Nanobody mutations against a Thermobaculum terrenum polysaccharide deacetylase

A helical lysine is the landmark of this site on the polysaccharide deacetylase from Thermobaculum terrenum, met by both CDR1 and CDR3 of the starting binder, a 116-residue nanobody. Structures and effects on binding alike come from computation, not experiment.

Target sequence: MHSYKWFIALPAGIIIAHALPAVSRLGMGGLLFPVIRRVDSSDSVVLTFDDGPDVYTVKILDVLSRYDTKAVFFVVGEQVERHPNLLREVVAAGHEIGIHGYRHVSHLLRAPLTTIEDVRRCKVIIEDTTGVSPRYIRPPYGVFSLASWVESVRQGWMRVLWSRWGKDWMPEATPLQIAQNIGTPEAGDIILLHDSDRYSYPGAPLRTIEAIPIILQHIADKGMHTTLLCDLV

Starting binder: QVQLQESGGGLVQAGGSLRLSCVASGRSIDELIMVWFRQAPGKERKFVAAIVRDDTKYAESVKGRFTISRDNAKNTVHLQMNSLKPEDTAVYYCHSLELGGFSDYWGKGTQVTVSS

Structure prediction before any mutation:
Amino acid sequence: MHSYKWFIALPAGIIIAHALPAVSRLGMGGLLFPVIRRVDSSDSVVLTFDDGPDVYTVKILDVLSRYDTKAVFFVVGEQVERHPNLLREVVAAGHEIGIHGYRHVSHLLRAPLTTIEDVRRCKVIIEDTTGVSPRYIRPPYGVFSLASWVESVRQGWMRVLWSRWGKDWMPEATPLQIAQNIGTPEAGDIILLHDSDRYSYPGAPLRTIEAIPIILQHIADKGMHTTLLCDLV
Amino acid sequence: QVQLQESGGGLVQAGGSLRLSCVASGRSIDELIMVWFRQAPGKERKFVAAIVRDDTKYAESVKGRFTISRDNAKNTVHLQMNSLKPEDTAVYYCHSLELGGFSDYWGKGTQVTVSS
């Protein structure tokens, strides 16, 4: 007489294993599935932008240049396909590029092989467009699956989340509210903003653009500066 | 200072077409991000389309029906609106973000009315 508990235990174990790296968003989950939420620095912060490139990225680059500031852009492969020249501008301006997936879909909602192919496809289009191999990954919504976490290890990508965010995707966020949501930055913070509204409220990056000078002033008021991830590893 | 003037609005039947224009003065449109917004009565102003240099972006509700373009010789941005629906009825505003500065500018708007 065959035991039916193997049929139940195997599918449940696969579902649990698939979702387990998502605990890296929790404090204790980082022990099992290490991610970078902060960097080791005494006087700098890292400014990051998700979901680009987009038409708004051009103005963000202009503002960053005026403040002599560099940032890390976690790009979506679909957006690179739409705006290859804008991604080349990001690289030419001295910013870093990270992987945000080819499509902006939670890795928890996708099959393992589809997820692996998705992040690899994003790497390929970044390299084909810019000649630069990305060294960082941030999954959509900040959530890894087992497949995306393991693939990041296999590829040697640093898994980068954030310690502060503007919540700049919210429909009614003002530039001041975006800066207030970040709060008072501390040395070693990784700050999350967005340079595209493709997956959020239309026009949201217009408010993000206005918030950047406020955020940079708060950083400067603390005697800090922005830096790239490559300078801290 | 940049000044923006919209034109080309009007009344059109559903399924029809209109072409909006926004003429900029004071700066070259090469130095601007040009954006179309629309506002239906009693509603919030909503993004429609944007252009910077040769890169374009569209709201999902208009993708495939609207085309934004520029004419550098006339310092003008156009919005070609095809397959118009009653839901497209709004005042359409031209908006610009200055590159190399922090100023933004708004036109006075042009009314588009799509009848069934």

Numbering is sequential along each chain and follows no antibody scheme. The lysine is target Lys59, on a helix that also presents Val55, Val58, Asp62 and Arg66. The binder's CDR3 lies along this helix, CDR2 reaches toward target Asp54, His83 and Glu89, and the framework meets target Pro202 and Leu206. Each trial mutates the baseline, meaning the best binder so far, and is compared with it.

Trial 1. p.Leu99Lys leaves the binder's predicted hold on the target looser than the baseline's. In CDR3, Leu99 packs against target Val58 and Lys59, whereas the lysine lies against target Asp62 with no salt bridge. Elsewhere, binder Asp55 gains packing on target His83, and binder Lys57 leaves target Tyr56. A charged side chain is probably a poor substitute for leucine over a valine and the aliphatic stem of a lysine. Leu99 stays.

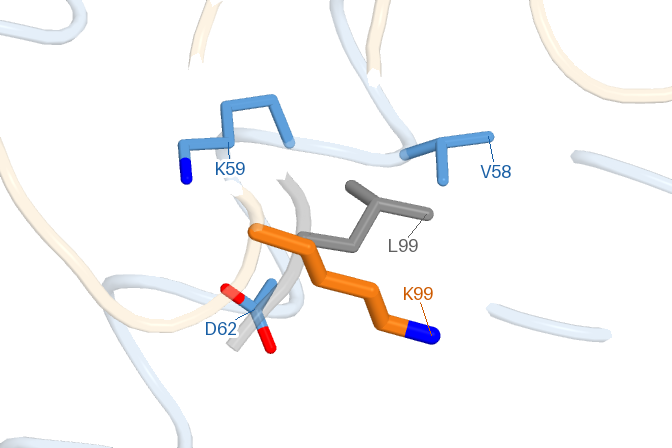
Binder p.Leu99Lys beside target Val58, Lys59 and Asp62, with the old side chain gray, the new one orange and target residues blue. Only one of the repeated predictions is pictured each time, with dashes for its possible hydrogen bonds; the text follows the consensus of the predictions, so the two can differ.

Trial 2. With p.Asp104Thr, modelled engagement of the target intensifies. Neither side chain at this CDR3 position makes steady contact with the target. Framework Phe47 gains packing on target Tyr56 and Gly203, while binder Lys57 loses target Tyr56 and binder Phe102 loses target Pro213. Removing the charge may let the binder settle differently, but any such effect is indirect. Thr104 enters the baseline.

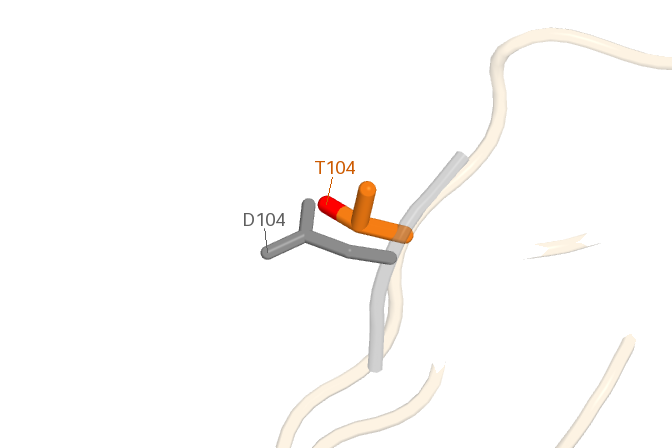
Binder p.Asp104Thr, with no target residue near enough to be drawn.

Trial 3. Computationally, the binder carrying p.Gly101Val compares very unfavorably with the baseline. Glycine and valine both make a backbone hydrogen bond from CDR3 to target Lys59, so the contacts do not explain the loss. A branched, nonpolar side chain may strain the loop or sit badly near target Arg66. The mutation is dropped.

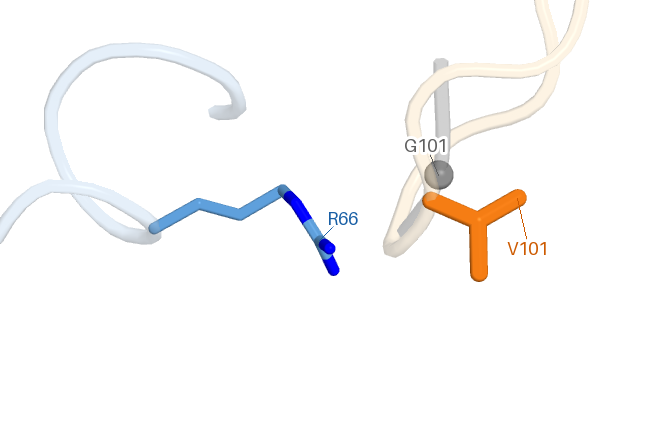
Binder p.Gly101Val beside target Arg66.

Trial 4. The binder is altered by p.Val35Ile/p.Leu99His, and its predicted grip loosens greatly. In CDR1, isoleucine only grazes target Leu206, as valine does. His99 gives up the leucine's packing on target Val58 and Lys59 and rests against target Asp62. The echo of trial 1 suggests that position 99 needs a nonpolar side chain, although the two mutations cannot be judged separately. Neither is kept.

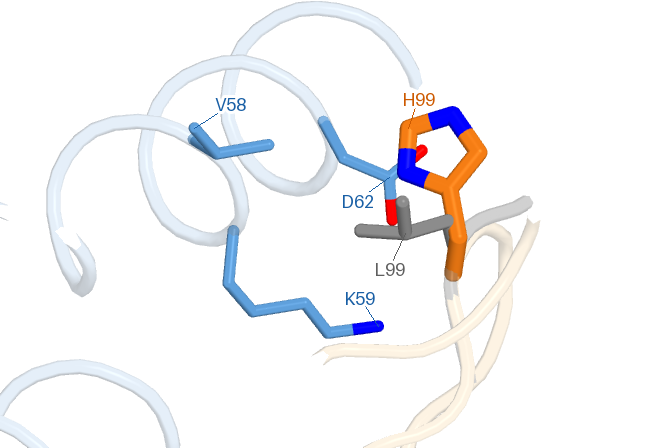
Binder p.Leu99His with target Val58, Lys59 and Asp62.

Trial 5. p.Gly101Ser/p.Phe102Asn produces tighter predicted binding than the baseline. Ser101 keeps the backbone hydrogen bond to target Lys59 and adds one to target Arg66. Phe102 packs on target Val63, Arg66 and Tyr67, whereas Asn102 hydrogen-bonds to the arginine and the tyrosine. Guanidinium and hydroxyl groups are natural partners for an amide, so polar pairing plausibly suits this end of the helix better than aromatic cover does. The credit belongs to the pair, and both are carried forward.

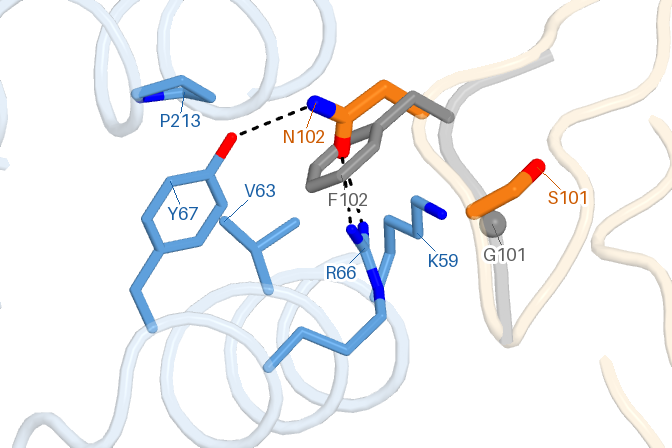
Binder p.Gly101Ser/p.Phe102Asn with target Lys59, Val63, Arg66, Tyr67 and Pro213.

Trial 6. The computed outcome of p.Lys57Phe is a loss of engagement. In CDR2, Lys57 forms salt bridges with target Asp54 and Asp197 and packs on Asp54 and Val55. Phenylalanine keeps that packing and extends it to target His83 and Leu86, but cannot pair with a carboxylate. Binder Ile33, Glu44 and Ala50 gain contacts, while binder Phe47 comes away from target Tyr56, Pro202 and Gly203. The new contacts apparently do not repay the lost charge pairing and framework packing. Lys57 stays.

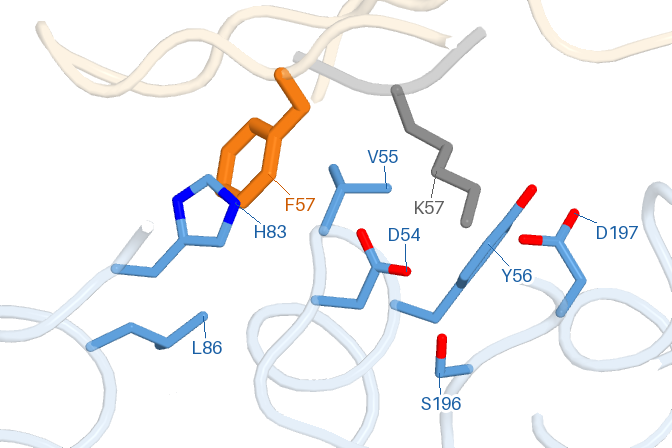
Binder p.Lys57Phe among target Asp54, Val55, His83, Leu86 and Asp197.

Trial 7. p.Arg53Asn leaves the modelled hold far looser than the baseline's. Arg53, in CDR2, forms a salt bridge with target Glu89, and with asparagine there the binder cannot be placed reliably. A short, neutral amide has neither the reach nor the charge of arginine, which suggests that this bridge helps anchor the binder. The baseline keeps Arg53.

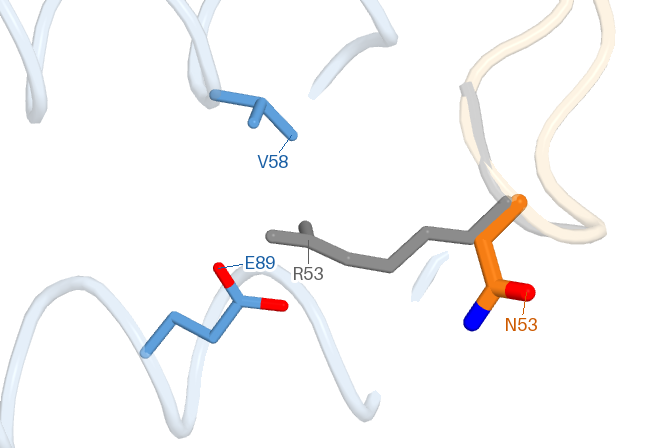
Binder p.Arg53Asn, overlaid on the baseline pose, with target Val58 and Glu89.

Trial 8. For the p.Ser103Asn variant, predicted engagement persists essentially unchanged. Neither residue at this CDR3 position touches the target steadily, which probably explains the tolerance. Framework Glu44 comes close to the like charge of target Glu172, without evident cost overall. Ser103 is retained.

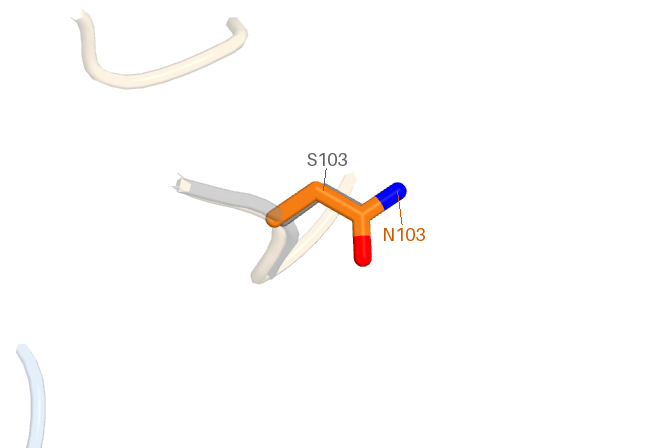
Binder p.Ser103Asn, with no target residue within drawing range.

Trial 9. With p.Lys57Asp, the binder is computed to bind much less favorably than the baseline. The salt bridges to target Asp54 and Asp197 and the packing on Val55 disappear, and the aspartate merely brushes the target from His83 to Leu86. Repulsion by the two target aspartates is a likely reason that reversing the charge costs more than the neutral ring of trial 6. The mutation is set aside.

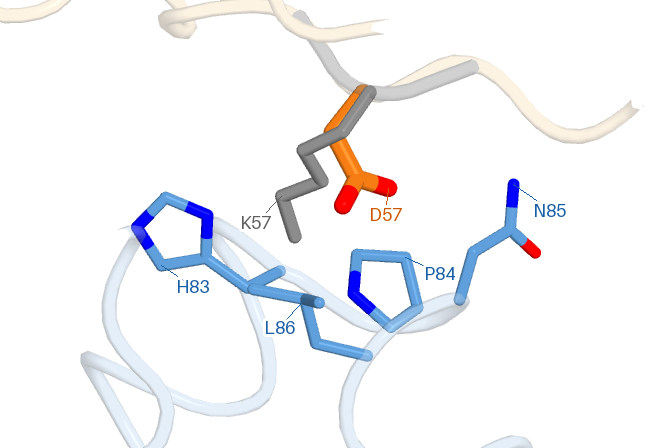
Binder p.Lys57Asp with target His83, Pro84, Asn85 and Leu86, the old binder overlaid on the new pose.

Trial 10. p.Gly100Gln/p.Ser101Trp alters CDR3, and the predicted grip is thereby loosened severely. In the baseline, the backbone of Gly100 hydrogen-bonds to target Asp62, and that of Ser101 to target Lys59 and Arg66. The variant has no dependable pose. Such close backbone contact probably leaves little room for large side chains, though either mutation or both could be responsible. Gly100 and Ser101 remain.

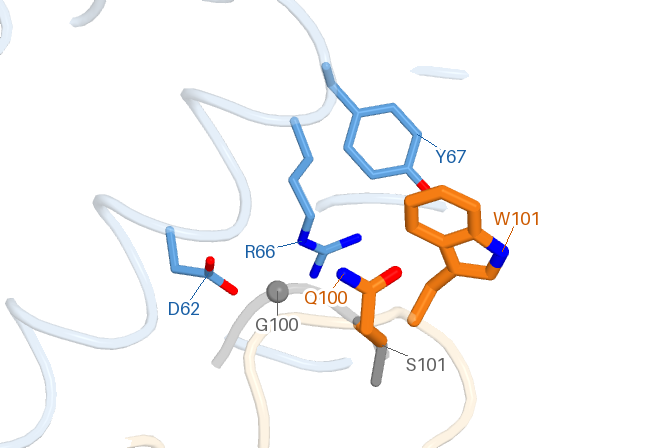
Binder p.Gly100Gln/p.Ser101Trp, overlaid on the baseline pose, with target Asp62, Arg66 and Tyr67.

Trial 11. p.Arg53Asp gives far looser modelled binding than the baseline. A carboxylate replaces the arginine that pairs with target Glu89, and the binder's position becomes uncertain. Repulsion may contribute, but neutral asparagine also fares very badly, so losing the long, positive side chain may be explanation enough. The baseline is unchanged.

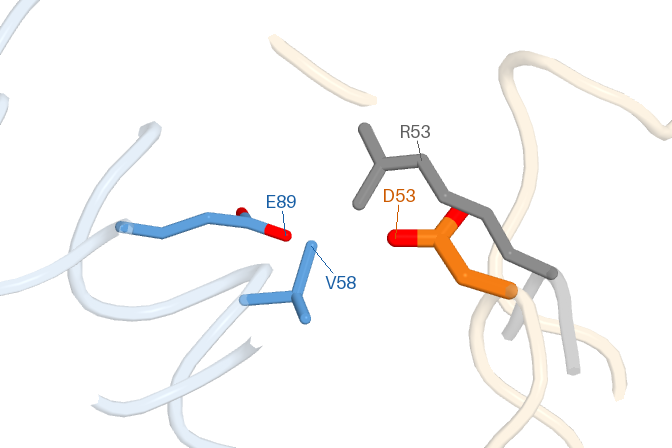
Binder p.Arg53Asp, overlaid on the baseline pose, near target Val58 and Glu89.

Trial 12. The predicted result of p.Lys57Asn/p.Asn102Gln is a large loss. The binder shifts on the target. Asn57, without the lysine's salt bridges, packs on target Leu109 and hydrogen-bonds to its backbone. Gln102 has neither of the hydrogen bonds to target Arg66 and Tyr67 and only skims target Arg25 and Arg37. Binder Asp55 also loses its packing on target His83, and binder Ser101 its bond to target Arg66. Removing Lys57 is a plausible cause, but the glutamine's share is unknown. Both are dropped.

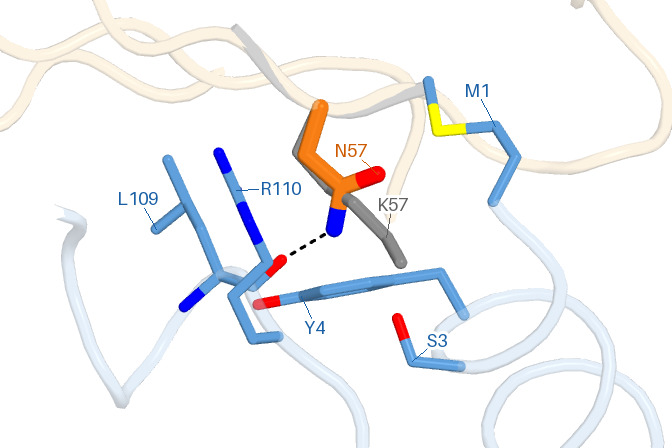
Binder p.Lys57Asn near target Leu109 and Arg110, with the old binder overlaid on the new pose.

Trial 13. p.Ile33Trp/p.Asp55Tyr leaves the computed hold much looser than the baseline's. In CDR1, Ile33 packs only on target Lys59, while tryptophan also covers Val55, Tyr56, Leu206 and Ile209. In CDR2, Asp55 hydrogen-bonds to target His83 and packs on it and Leu86. Tyr55 leaves the histidine, packs on target Val55, Val58 and Leu86, and hydrogen-bonds to Glu89. Binder Asn102 gains target Pro213, but binder Phe47, Val52 and Leu99 lose target Tyr56, Val55 and Val58, respectively. The large rings seem to displace packing that already works, though neither can be blamed alone. Neither is kept.

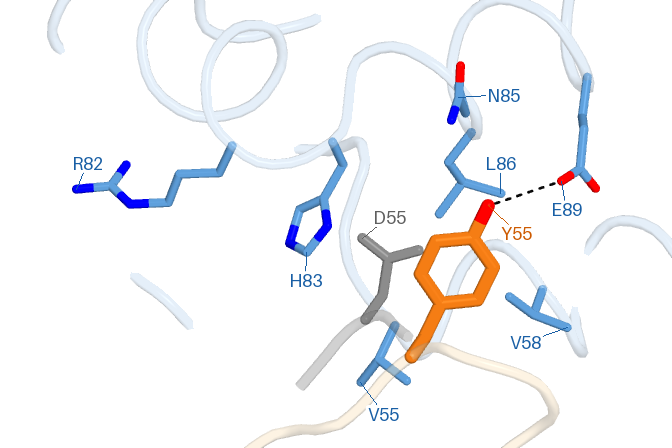
Binder p.Asp55Tyr with target Val55, Val58, His83, Leu86 and Glu89.

Trial 14. Predicted engagement by the p.Lys57Tyr variant wanes sharply. Tyrosine cannot replace the salt bridges to target Asp54 and Asp197, and no convincing pose emerges. Every replacement tried here removes the positive charge, the likely common cause, but the contacts do not show why tyrosine fares worse than phenylalanine. Lys57 stays.

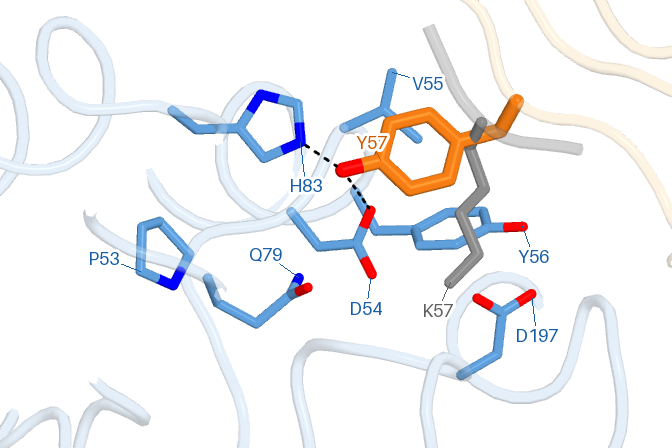
Binder p.Lys57Tyr with target Asp54, Val55, Tyr56, His83 and Asp197.

Trial 15. Computationally, the binder carrying p.Ile33Leu compares favorably with the baseline. Where isoleucine packs on target Lys59, leucine only lightly touches Val55, Lys59 and Leu206, and nearby binder Val35 now packs on target Leu206. Moving the side chain's branch away from the backbone may let CDR1 seat better, so the benefit could come through this neighbor. Leu33 is carried forward.

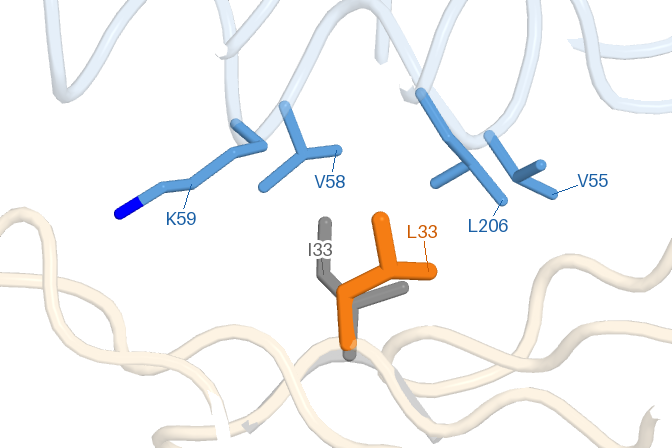
Binder p.Ile33Leu with target Val55, Val58, Lys59 and Leu206.

The best design overall carries p.Ile33Leu/p.Gly101Ser/p.Phe102Asn/p.Asp104Thr. It is predicted to bind far better than the starting nanobody, with a confidently modelled interface.

Final binder: QVQLQESGGGLVQAGGSLRLSCVASGRSIDELLMVWFRQAPGKERKFVAAIVRDDTKYAESVKGRFTISRDNAKNTVHLQMNSLKPEDTAVYYCHSLELGSNSTYWGKGTQVTVSS

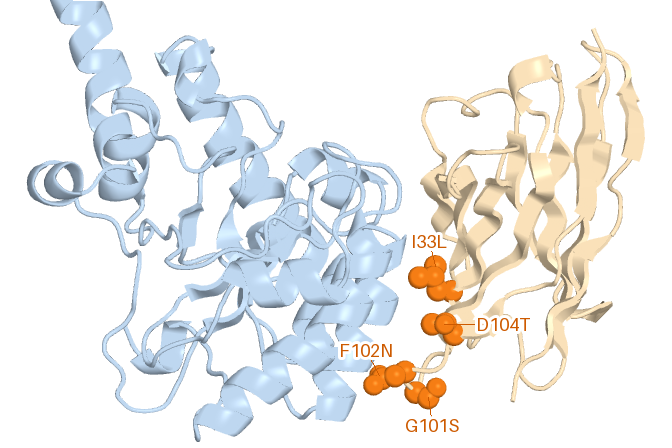
The final complex, with the target pale blue, the binder pale orange and the side chains that differ from the start as orange spheres.

Against this target, the predictions favor two long, positive side chains in CDR2: Arg53 for target Glu89, and Lys57 for target Asp54 and Asp197. In CDR3 they favor nonpolar Leu99 over target Val58 and Lys59, small residues at 100 and 101 that let the backbone bond to the helix, and, alongside Ser101, polar Asn102 for target Arg66 and Tyr67. Binder Val35, Phe37 and Leu97 pack around target Leu206, and binder Phe47 covers target Tyr56, Pro202 and Gly203. Just off the main contacts, leucine is preferred to isoleucine at binder position 33, and threonine to aspartate at 104. The predictions argue against removing either positive charge, making position 99 polar, putting branched or bulky side chains at 101, and adding large rings at 33 and 55 together, where broader contact comes with weaker modelled binding.